Designing a minibinder against a Eubacteriales recombinase

A largely helical surface that mixes greasy and polar side chains poses a chemical problem: a binder must cover the hydrophobic groups without stranding polar ones away from water. Such a site was the subject here, on a recombinase family protein from Eubacteriales.

The target sequence, possibly a single domain: MEGQKREWIYCAIDAPEDSGNTLKDQRQQLMDYAEQMGFEIAGSASDTGRQPFWERSGFCEFIESAKNGRTDILLLASLHCIGHTAMQLAQFQAMAGSLGIEVYSPMTGAMQFCQ

The starting minibinder, 67 residues long: SSEEEAEEIDRRDFREMRRMINWFIDNLGVSEKSIRKLRKIIRRFDDLTEESKEELLEHLERRVREQ

The predicted pose of the binder on its target:
Amino acid sequence: MEGQKREWIYCAIDAPEDSGNTLKDQRQQLMDYAEQMGFEIAGSASDTGRQPFWERSGFCEFIESAKNGRTDILLLASLHCIGHTAMQLAQFQAMAGSLGIEVYSPMTGAMQFCQ
Amino acid sequence: SSEEEAEEIDRRDFREMRRMINWFIDNLGVSEKSIRKLRKIIRRFDDLTEESKEELLEHLERRVREQ
């Protein structure tokens, strides 16, 4: 029997501060979804600001967990948490594929990346 | 002009992709699986000129040899 999937919860906004409680709302939505799906929580992090995802400290914590083989799933509210351009999303797709990470959101479940 | 804007966008995208390649190799390594994915991303990225794609592929191969 396969073990329970382990997930990393990631929240992010483009603004330098969370003045609208958007990170709190994302976190609650993602925690509820993880409970509903029966995922084991491997970790969580959040970021603010507009830097590319590979420069964000919270995202880098996730990367370190995934590199050590302790994470199976990245859970986020939407791909806007990662980036807004086709290039940024393609970069993210290459990263996820290299690490063997599935990406989920509550609205879509497992995300299908380009073929 | 719109030609100058298109060239500016291509060089901006080229520089961002080159930075991504460097970051990827520095942080995720140079496994054959990883390199295949990077080549695929470069080849399929519609917003780059063919010249810029060739420059990026040459850069990728150079970085792989240096590892």

Every structure and binding outcome below came from computation, not from experiment. Each trial made substitutions in the incumbent, the best binder so far. The first incumbent was the starting design, which could not be placed on the target with confidence.

1. With p.Glu16Ala, p.Phe24Tyr and p.Arg44Lys, predicted affinity fell. Neither this variant nor the starting design had a trustworthy pose, so no contact could explain the loss.

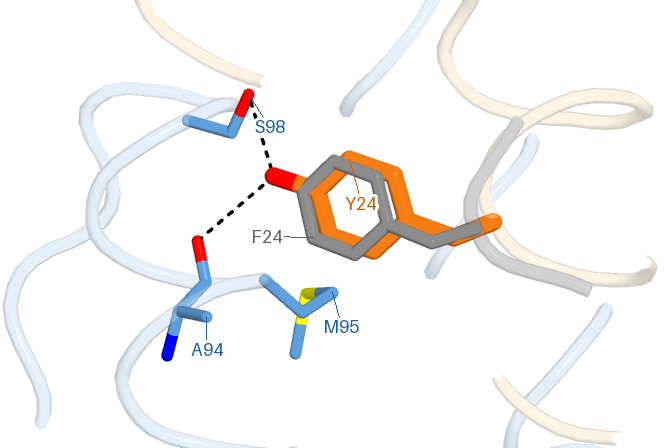
The binder's p.Phe24Tyr is shown with the old side chain in gray, the new one in orange, and target Ala94, Met95 and Ser98 in blue. Only one of the repeated predictions is pictured each time, with dashes for its possible hydrogen bonds; the description keeps to bonds found in a majority of the models.

2. The pair p.Asp13Thr and p.Leu28His weakened predicted binding. The binder's first helix gave up a negative charge and a hydrophobic side chain, but its placement remained too uncertain to say whether either mattered.

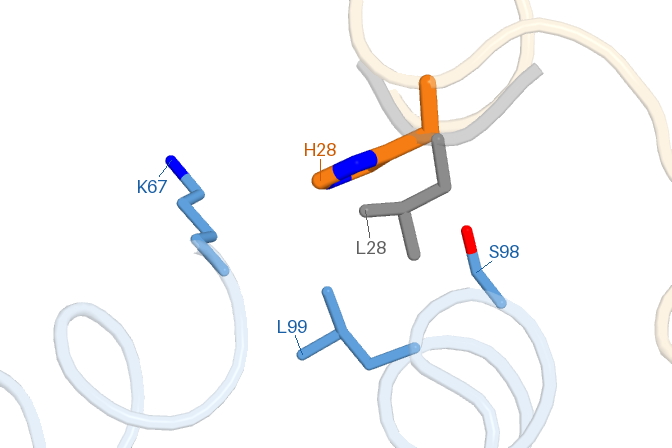
Binder p.Leu28His appears with target Lys67, Ser98 and Leu99, the old binder overlaid on the new pose.

3. Combining p.Asp13Thr with p.Phe24Glu was predicted to destabilize the complex. A carboxylate is generally costlier to bury than an aromatic ring, although without a reliable pose that explanation was only conjecture.

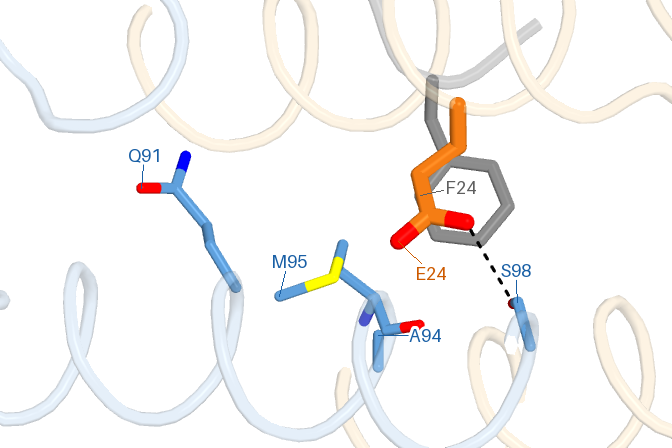
Binder p.Phe24Glu is drawn with target Gln91, Ala94, Met95 and Ser98.

4. After p.Glu16Gln and p.Phe24Tyr, predicted binding was weaker. Removing a charge and adding a hydroxyl produced no dependable interface to interpret, and the starting design remained the incumbent.

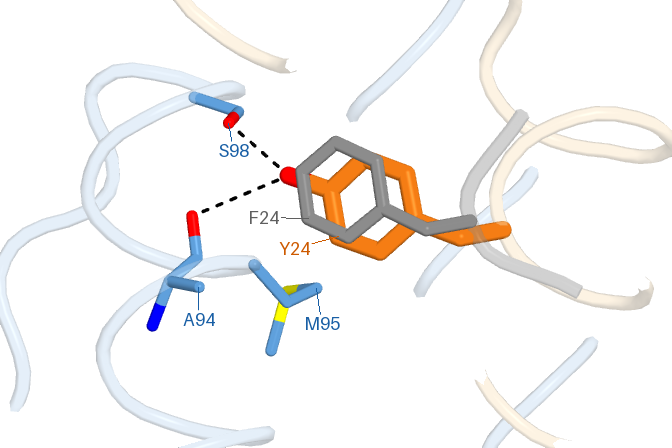
Target Ala94, Met95 and Ser98 accompany binder p.Phe24Tyr.

5. With p.Met20Phe and p.Lys37Arg, predicted affinity rose sharply, and a credible pose emerged. In the binder's first helix, Phe20 lay against target Trp54 and Gln91. In its second, Arg37 touched target Gly97 and hydrogen-bonded to that residue's backbone. A rigid ring beside tryptophan plausibly provided an anchor, but the two contributions could not be separated. Both substitutions were carried forward.

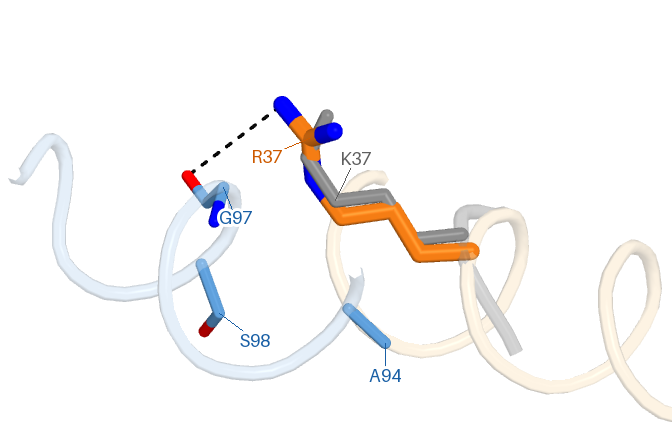
Binder p.Lys37Arg is shown with target Ala94, Gly97 and Ser98.

6. Introducing p.Phe20Asn and p.Leu28Ala made predicted binding far weaker, and the pose became uncertain. In the incumbent, Phe20 had covered target Trp54, while binder Leu28 had nestled against target Lys67, Met95 and Leu99. A small amide and a methyl group probably left both patches poorly covered.

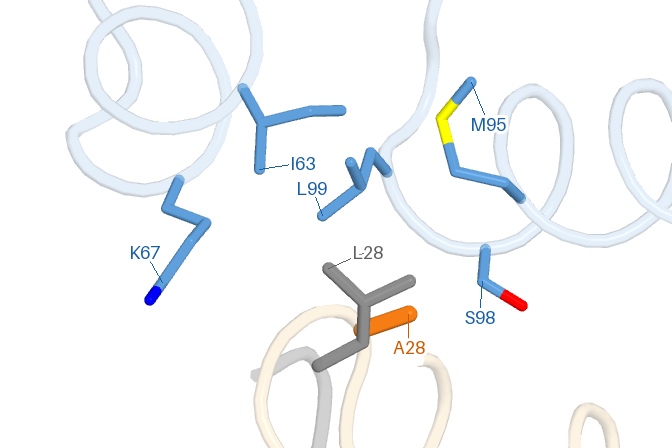
Binder p.Leu28Ala appears with target Ile63, Lys67, Met95, Ser98 and Leu99.

7. Together, p.Phe20Glu and p.Leu28Phe were predicted to destabilize the complex severely. No reliable placement survived. Putting a charge where the binder's ring had met target Trp54 may have been costly, and the bulkier residue at binder position 28 could not be judged separately.

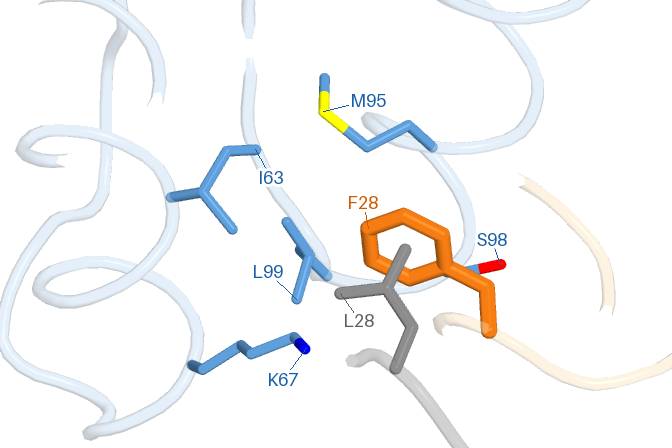
Binder p.Leu28Phe is drawn with target Ile63, Lys67, Met95, Ser98 and Leu99.

8. The trio p.Glu16His, p.Asn27His and p.Ser34Asp left predicted affinity essentially unchanged. Binder Glu16 had touched target Met87; histidine also reached target Pro52 and Trp54 and hydrogen-bonded to Gln91. Binder positions 27 and 34 kept their hydrogen bonds to target Lys67 and Ser98, respectively. However, binder Arg19 lost its packing against target Trp54, perhaps offsetting the additions. The incumbent stayed.

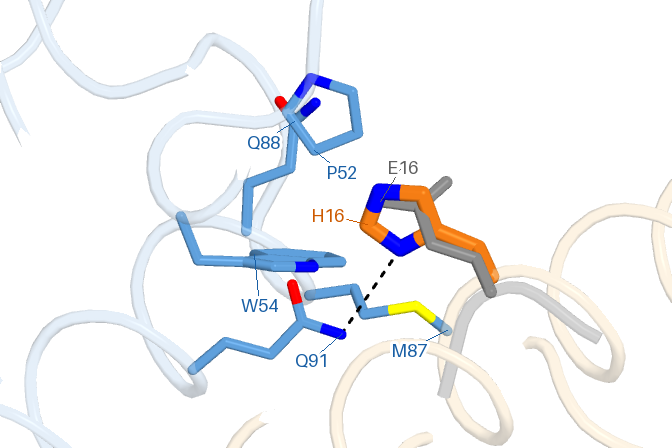
Binder p.Glu16His is shown with target Pro52, Trp54, Met87 and Gln91.

9. With p.Asp13Glu, p.Ile41Ala and p.Phe45Thr, predicted binding was stronger. Binder Glu13 touched target Met87, as aspartate had. In the binder's second helix, Ala41 kept contact with target Ala90 but gave up Gln91 and Ala94, while binder loop residue Thr45 kept target Met87 but gave up Ala86. Binder Trp23 also left target Met95, and binder Ser34 lost its hydrogen bond to target Ser98. These losses did not explain the gain, though smaller side chains may have eased crowding. All three substitutions entered the incumbent.

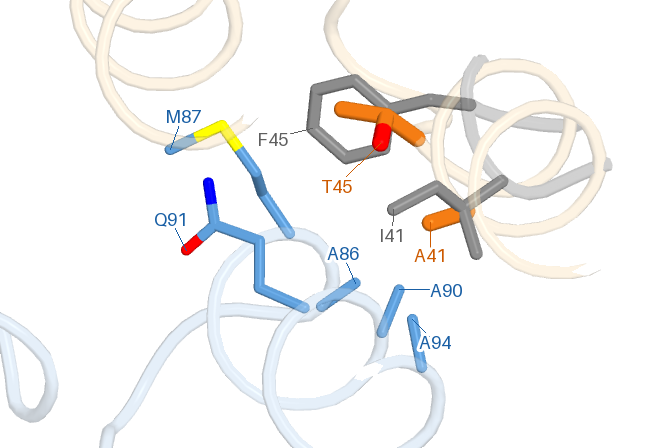
Binder p.Ile41Ala and p.Phe45Thr appear with target Ala86, Met87, Ala90, Gln91 and Ala94.

10. Following p.Arg19Asn and p.Phe20Met, predicted affinity fell steeply, and the binder could no longer be placed reliably. Its Arg19 had leaned on target Trp54 and formed a salt bridge with target Glu55. Short, neutral asparagine cannot supply that charge pairing, and losing the neighbouring ring probably compounded the damage.

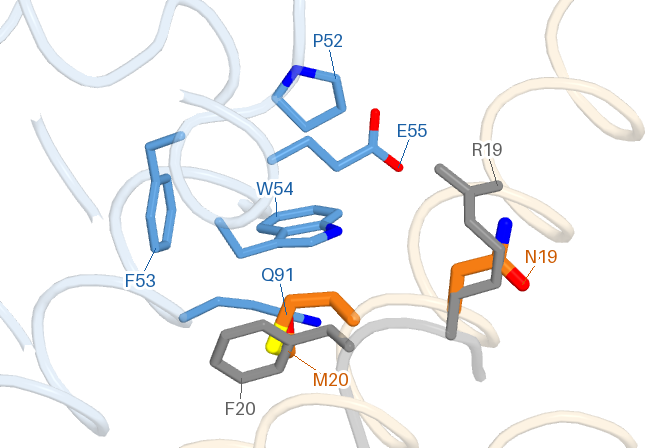
Binder p.Phe20Met and p.Arg19Asn are drawn with target Pro52, Phe53, Trp54, Glu55 and Gln91.

11. The substitutions p.Glu16Trp and p.Thr45Pro weakened predicted binding. Both positions still touched target Met87, and the tryptophan added target Pro52, Trp54 and a hydrogen bond to Gln91. Binder Trp23 and Ser34 also regained the interactions lost in trial 9. The richer contacts did not account for the outcome; proline may have strained the binder's loop.

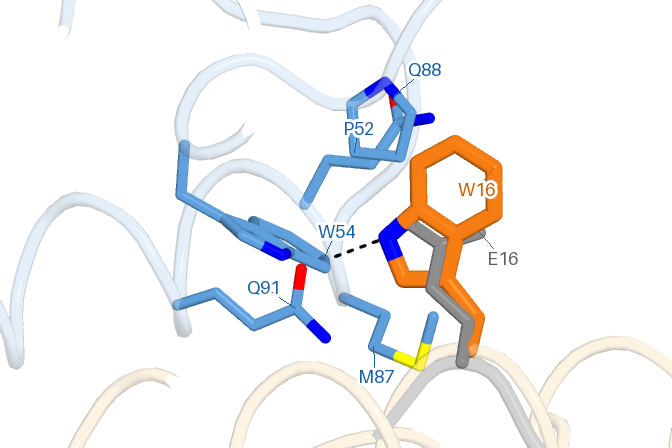
Target Pro52, Trp54, Met87 and Gln91 accompany binder p.Glu16Trp.

12. Pairing p.Phe20Ile with p.Thr45Ser caused a large drop in predicted affinity and left the pose in doubt. Isoleucine is hydrophobic, but its branched shape may have been a poor replacement for a flat ring against target Trp54. Serine also lacked the methyl group of the threonine that had touched target Met87.

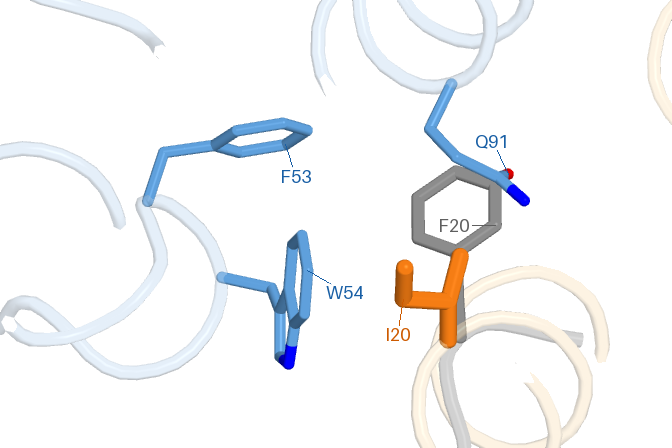
Binder p.Phe20Ile is shown with target Phe53, Trp54 and Gln91.

13. The reversions p.Phe20Met and p.Ala41Ile were predicted to destabilize the complex greatly. Methionine still met target Trp54 and Gln91, isoleucine reached beyond target Ala90 to Met87 and Gln91, and binder Ser34 regained its hydrogen bond. Yet binder Glu13 and Glu16 lost target Met87, and binder Met17 lost target Gln91. The missing ring, the added bulk, or both may have shifted the first helix.

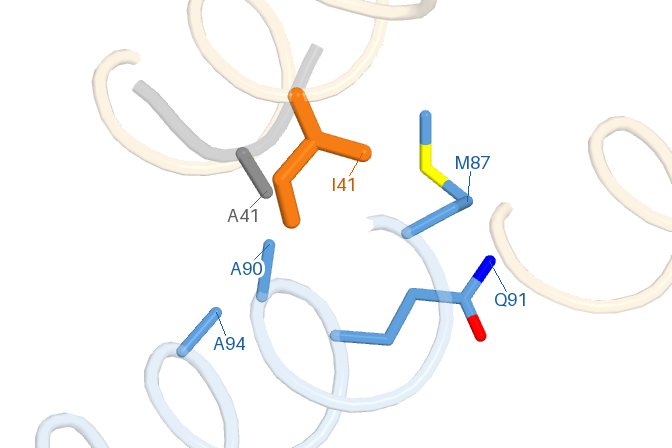
Binder p.Ala41Ile appears with target Met87, Ala90, Gln91 and Ala94.

14. With p.Glu13Asn, p.Glu16Ser and p.Phe20Leu, predicted binding was much weaker, and no convincing pose remained. Both glutamates had rested against target Met87, which shorter residues might not reach. Leucine preserved hydrophobicity but offered target Trp54 no aromatic partner.

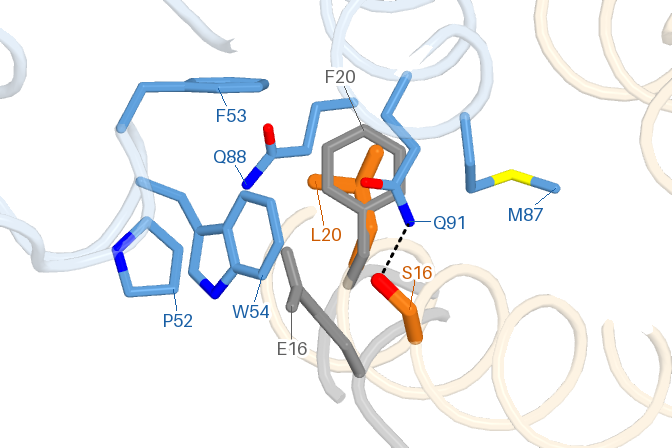
Binder p.Phe20Leu and p.Glu16Ser are drawn with target Pro52, Trp54, Met87 and Gln91.

15. Making p.Glu16Met and p.Arg44Asp lowered predicted affinity. Binder position 16 exchanged target Met87 for Pro52 and Trp54. Binder Arg44 had hydrogen-bonded to target Gln93, whereas aspartate, probably too short, found no lasting partner. Elsewhere, binder Leu48 gained target Met87, but binder Glu13 lost it and binder Ala41 left target Ala90.

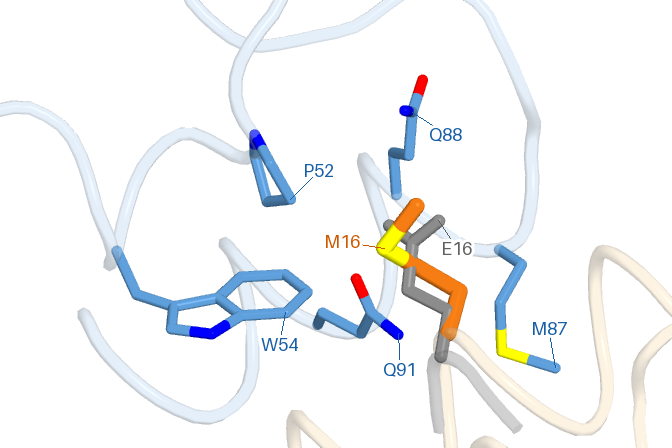
Binder p.Glu16Met is shown with target Pro52, Trp54, Met87 and Gln91.

16. The pair p.Ser34Asn and p.Arg37Leu was predicted to stabilize the complex. Serine had only grazed target Ser98, whereas the longer asparagine hydrogen-bonded to it. Leucine kept arginine's packing against target Ala94, Gly97 and Ser98, while binder Lys33 took over the hydrogen bond to the Gly97 backbone. Dividing the polar and nonpolar tasks may have suited this patch of small residues. Both substitutions were kept.

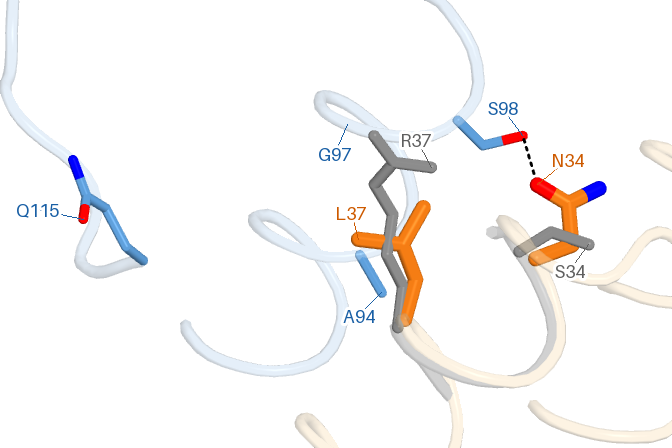
Binder p.Arg37Leu and p.Ser34Asn appear with target Ala94, Gly97, Ser98 and Gln115.

17. After p.Met17Tyr, p.Phe20Asn and p.Asn27Trp, predicted affinity plunged and the pose became unreliable. Binder Met17 had spanned target Met87 and Gln91, and binder Asn27 had used its backbone to hydrogen-bond to target Lys67. New rings at those positions apparently could not compensate for the one removed beside target Trp54, and may have added crowding.

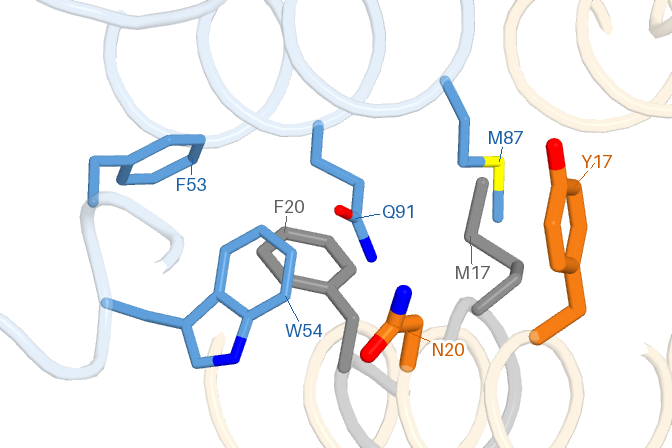
Binder p.Phe20Asn and p.Met17Tyr are drawn with target Phe53, Trp54, Met87 and Gln91.

18. Combining p.Met17Glu with p.Phe20Leu left predicted binding far weaker, with no dependable pose. A charge replaced the nonpolar chain that had met target Met87 and Gln91, and the ring beside target Trp54 was gone. Either change could have been responsible.

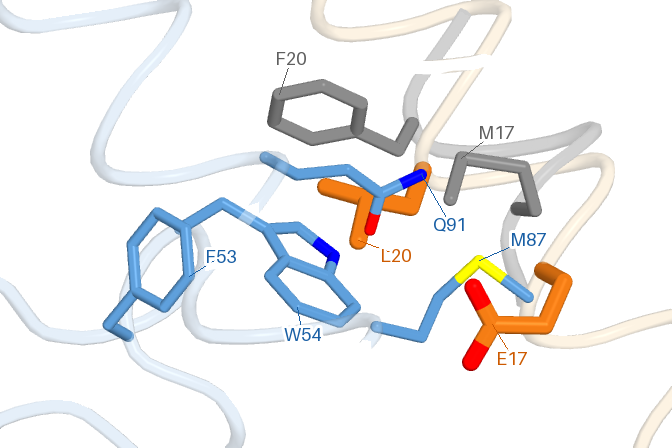
Binder p.Phe20Leu and p.Met17Glu are shown with target Phe53, Trp54, Met87 and Gln91.

The best design overall came from trial 16: SSEEEAEEIDRREFREMRRFINWFIDNLGVSEKNIRLLRKAIRRTDDLTEESKEELLEHLERRVREQ

Relative to the start, it carried p.Asp13Glu, p.Met20Phe, p.Ser34Asn, p.Lys37Leu, p.Ile41Ala and p.Phe45Thr. Its predicted binding was far stronger, and its interface was modelled with confidence.

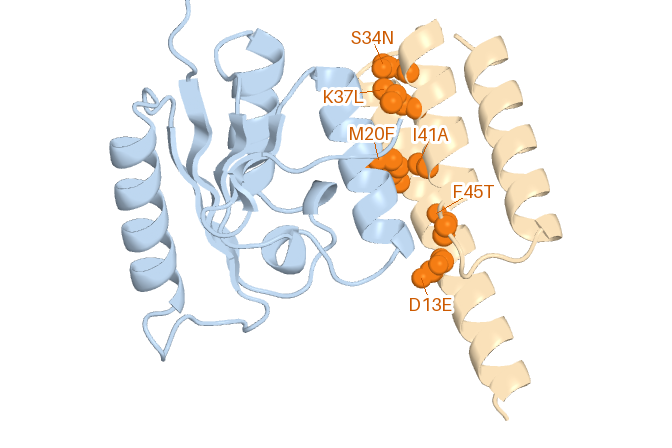
The whole final complex is shown with the target in pale blue, the binder in pale orange, and side chains that differ from the start as orange spheres.

Above all, the predictions favored phenylalanine at binder position 20, against target Trp54 and Gln91. Every replacement, whether aliphatic, polar or charged, accompanied a large predicted loss, although none was tested alone and no other aromatic was tried. Around it, binder Arg19 paired with target Glu55, and binder Glu13, Glu16 and Met17 bordered target Met87. Binder Trp23, Phe24 and Leu28 extended the hydrophobic face across target Trp54, Ile63, Ala94, Met95 and Leu99.

Along the binder's second helix and the following loop, the favored combination placed nonpolar Leu37 against the target's small residues, with compact side chains at binder positions 41 and 45. Binder Lys33, Asn34 and Arg44 supplied hydrogen bonds to target Gly97, Ser98 and Gln93, respectively. The predictions argued against removing the ring at binder position 20 and, less clearly, against shortening the arginines at 19 and 44. They also discouraged chasing contacts for their own sake: no variant that reached target Pro52 and Trp54 from binder position 16 raised predicted affinity.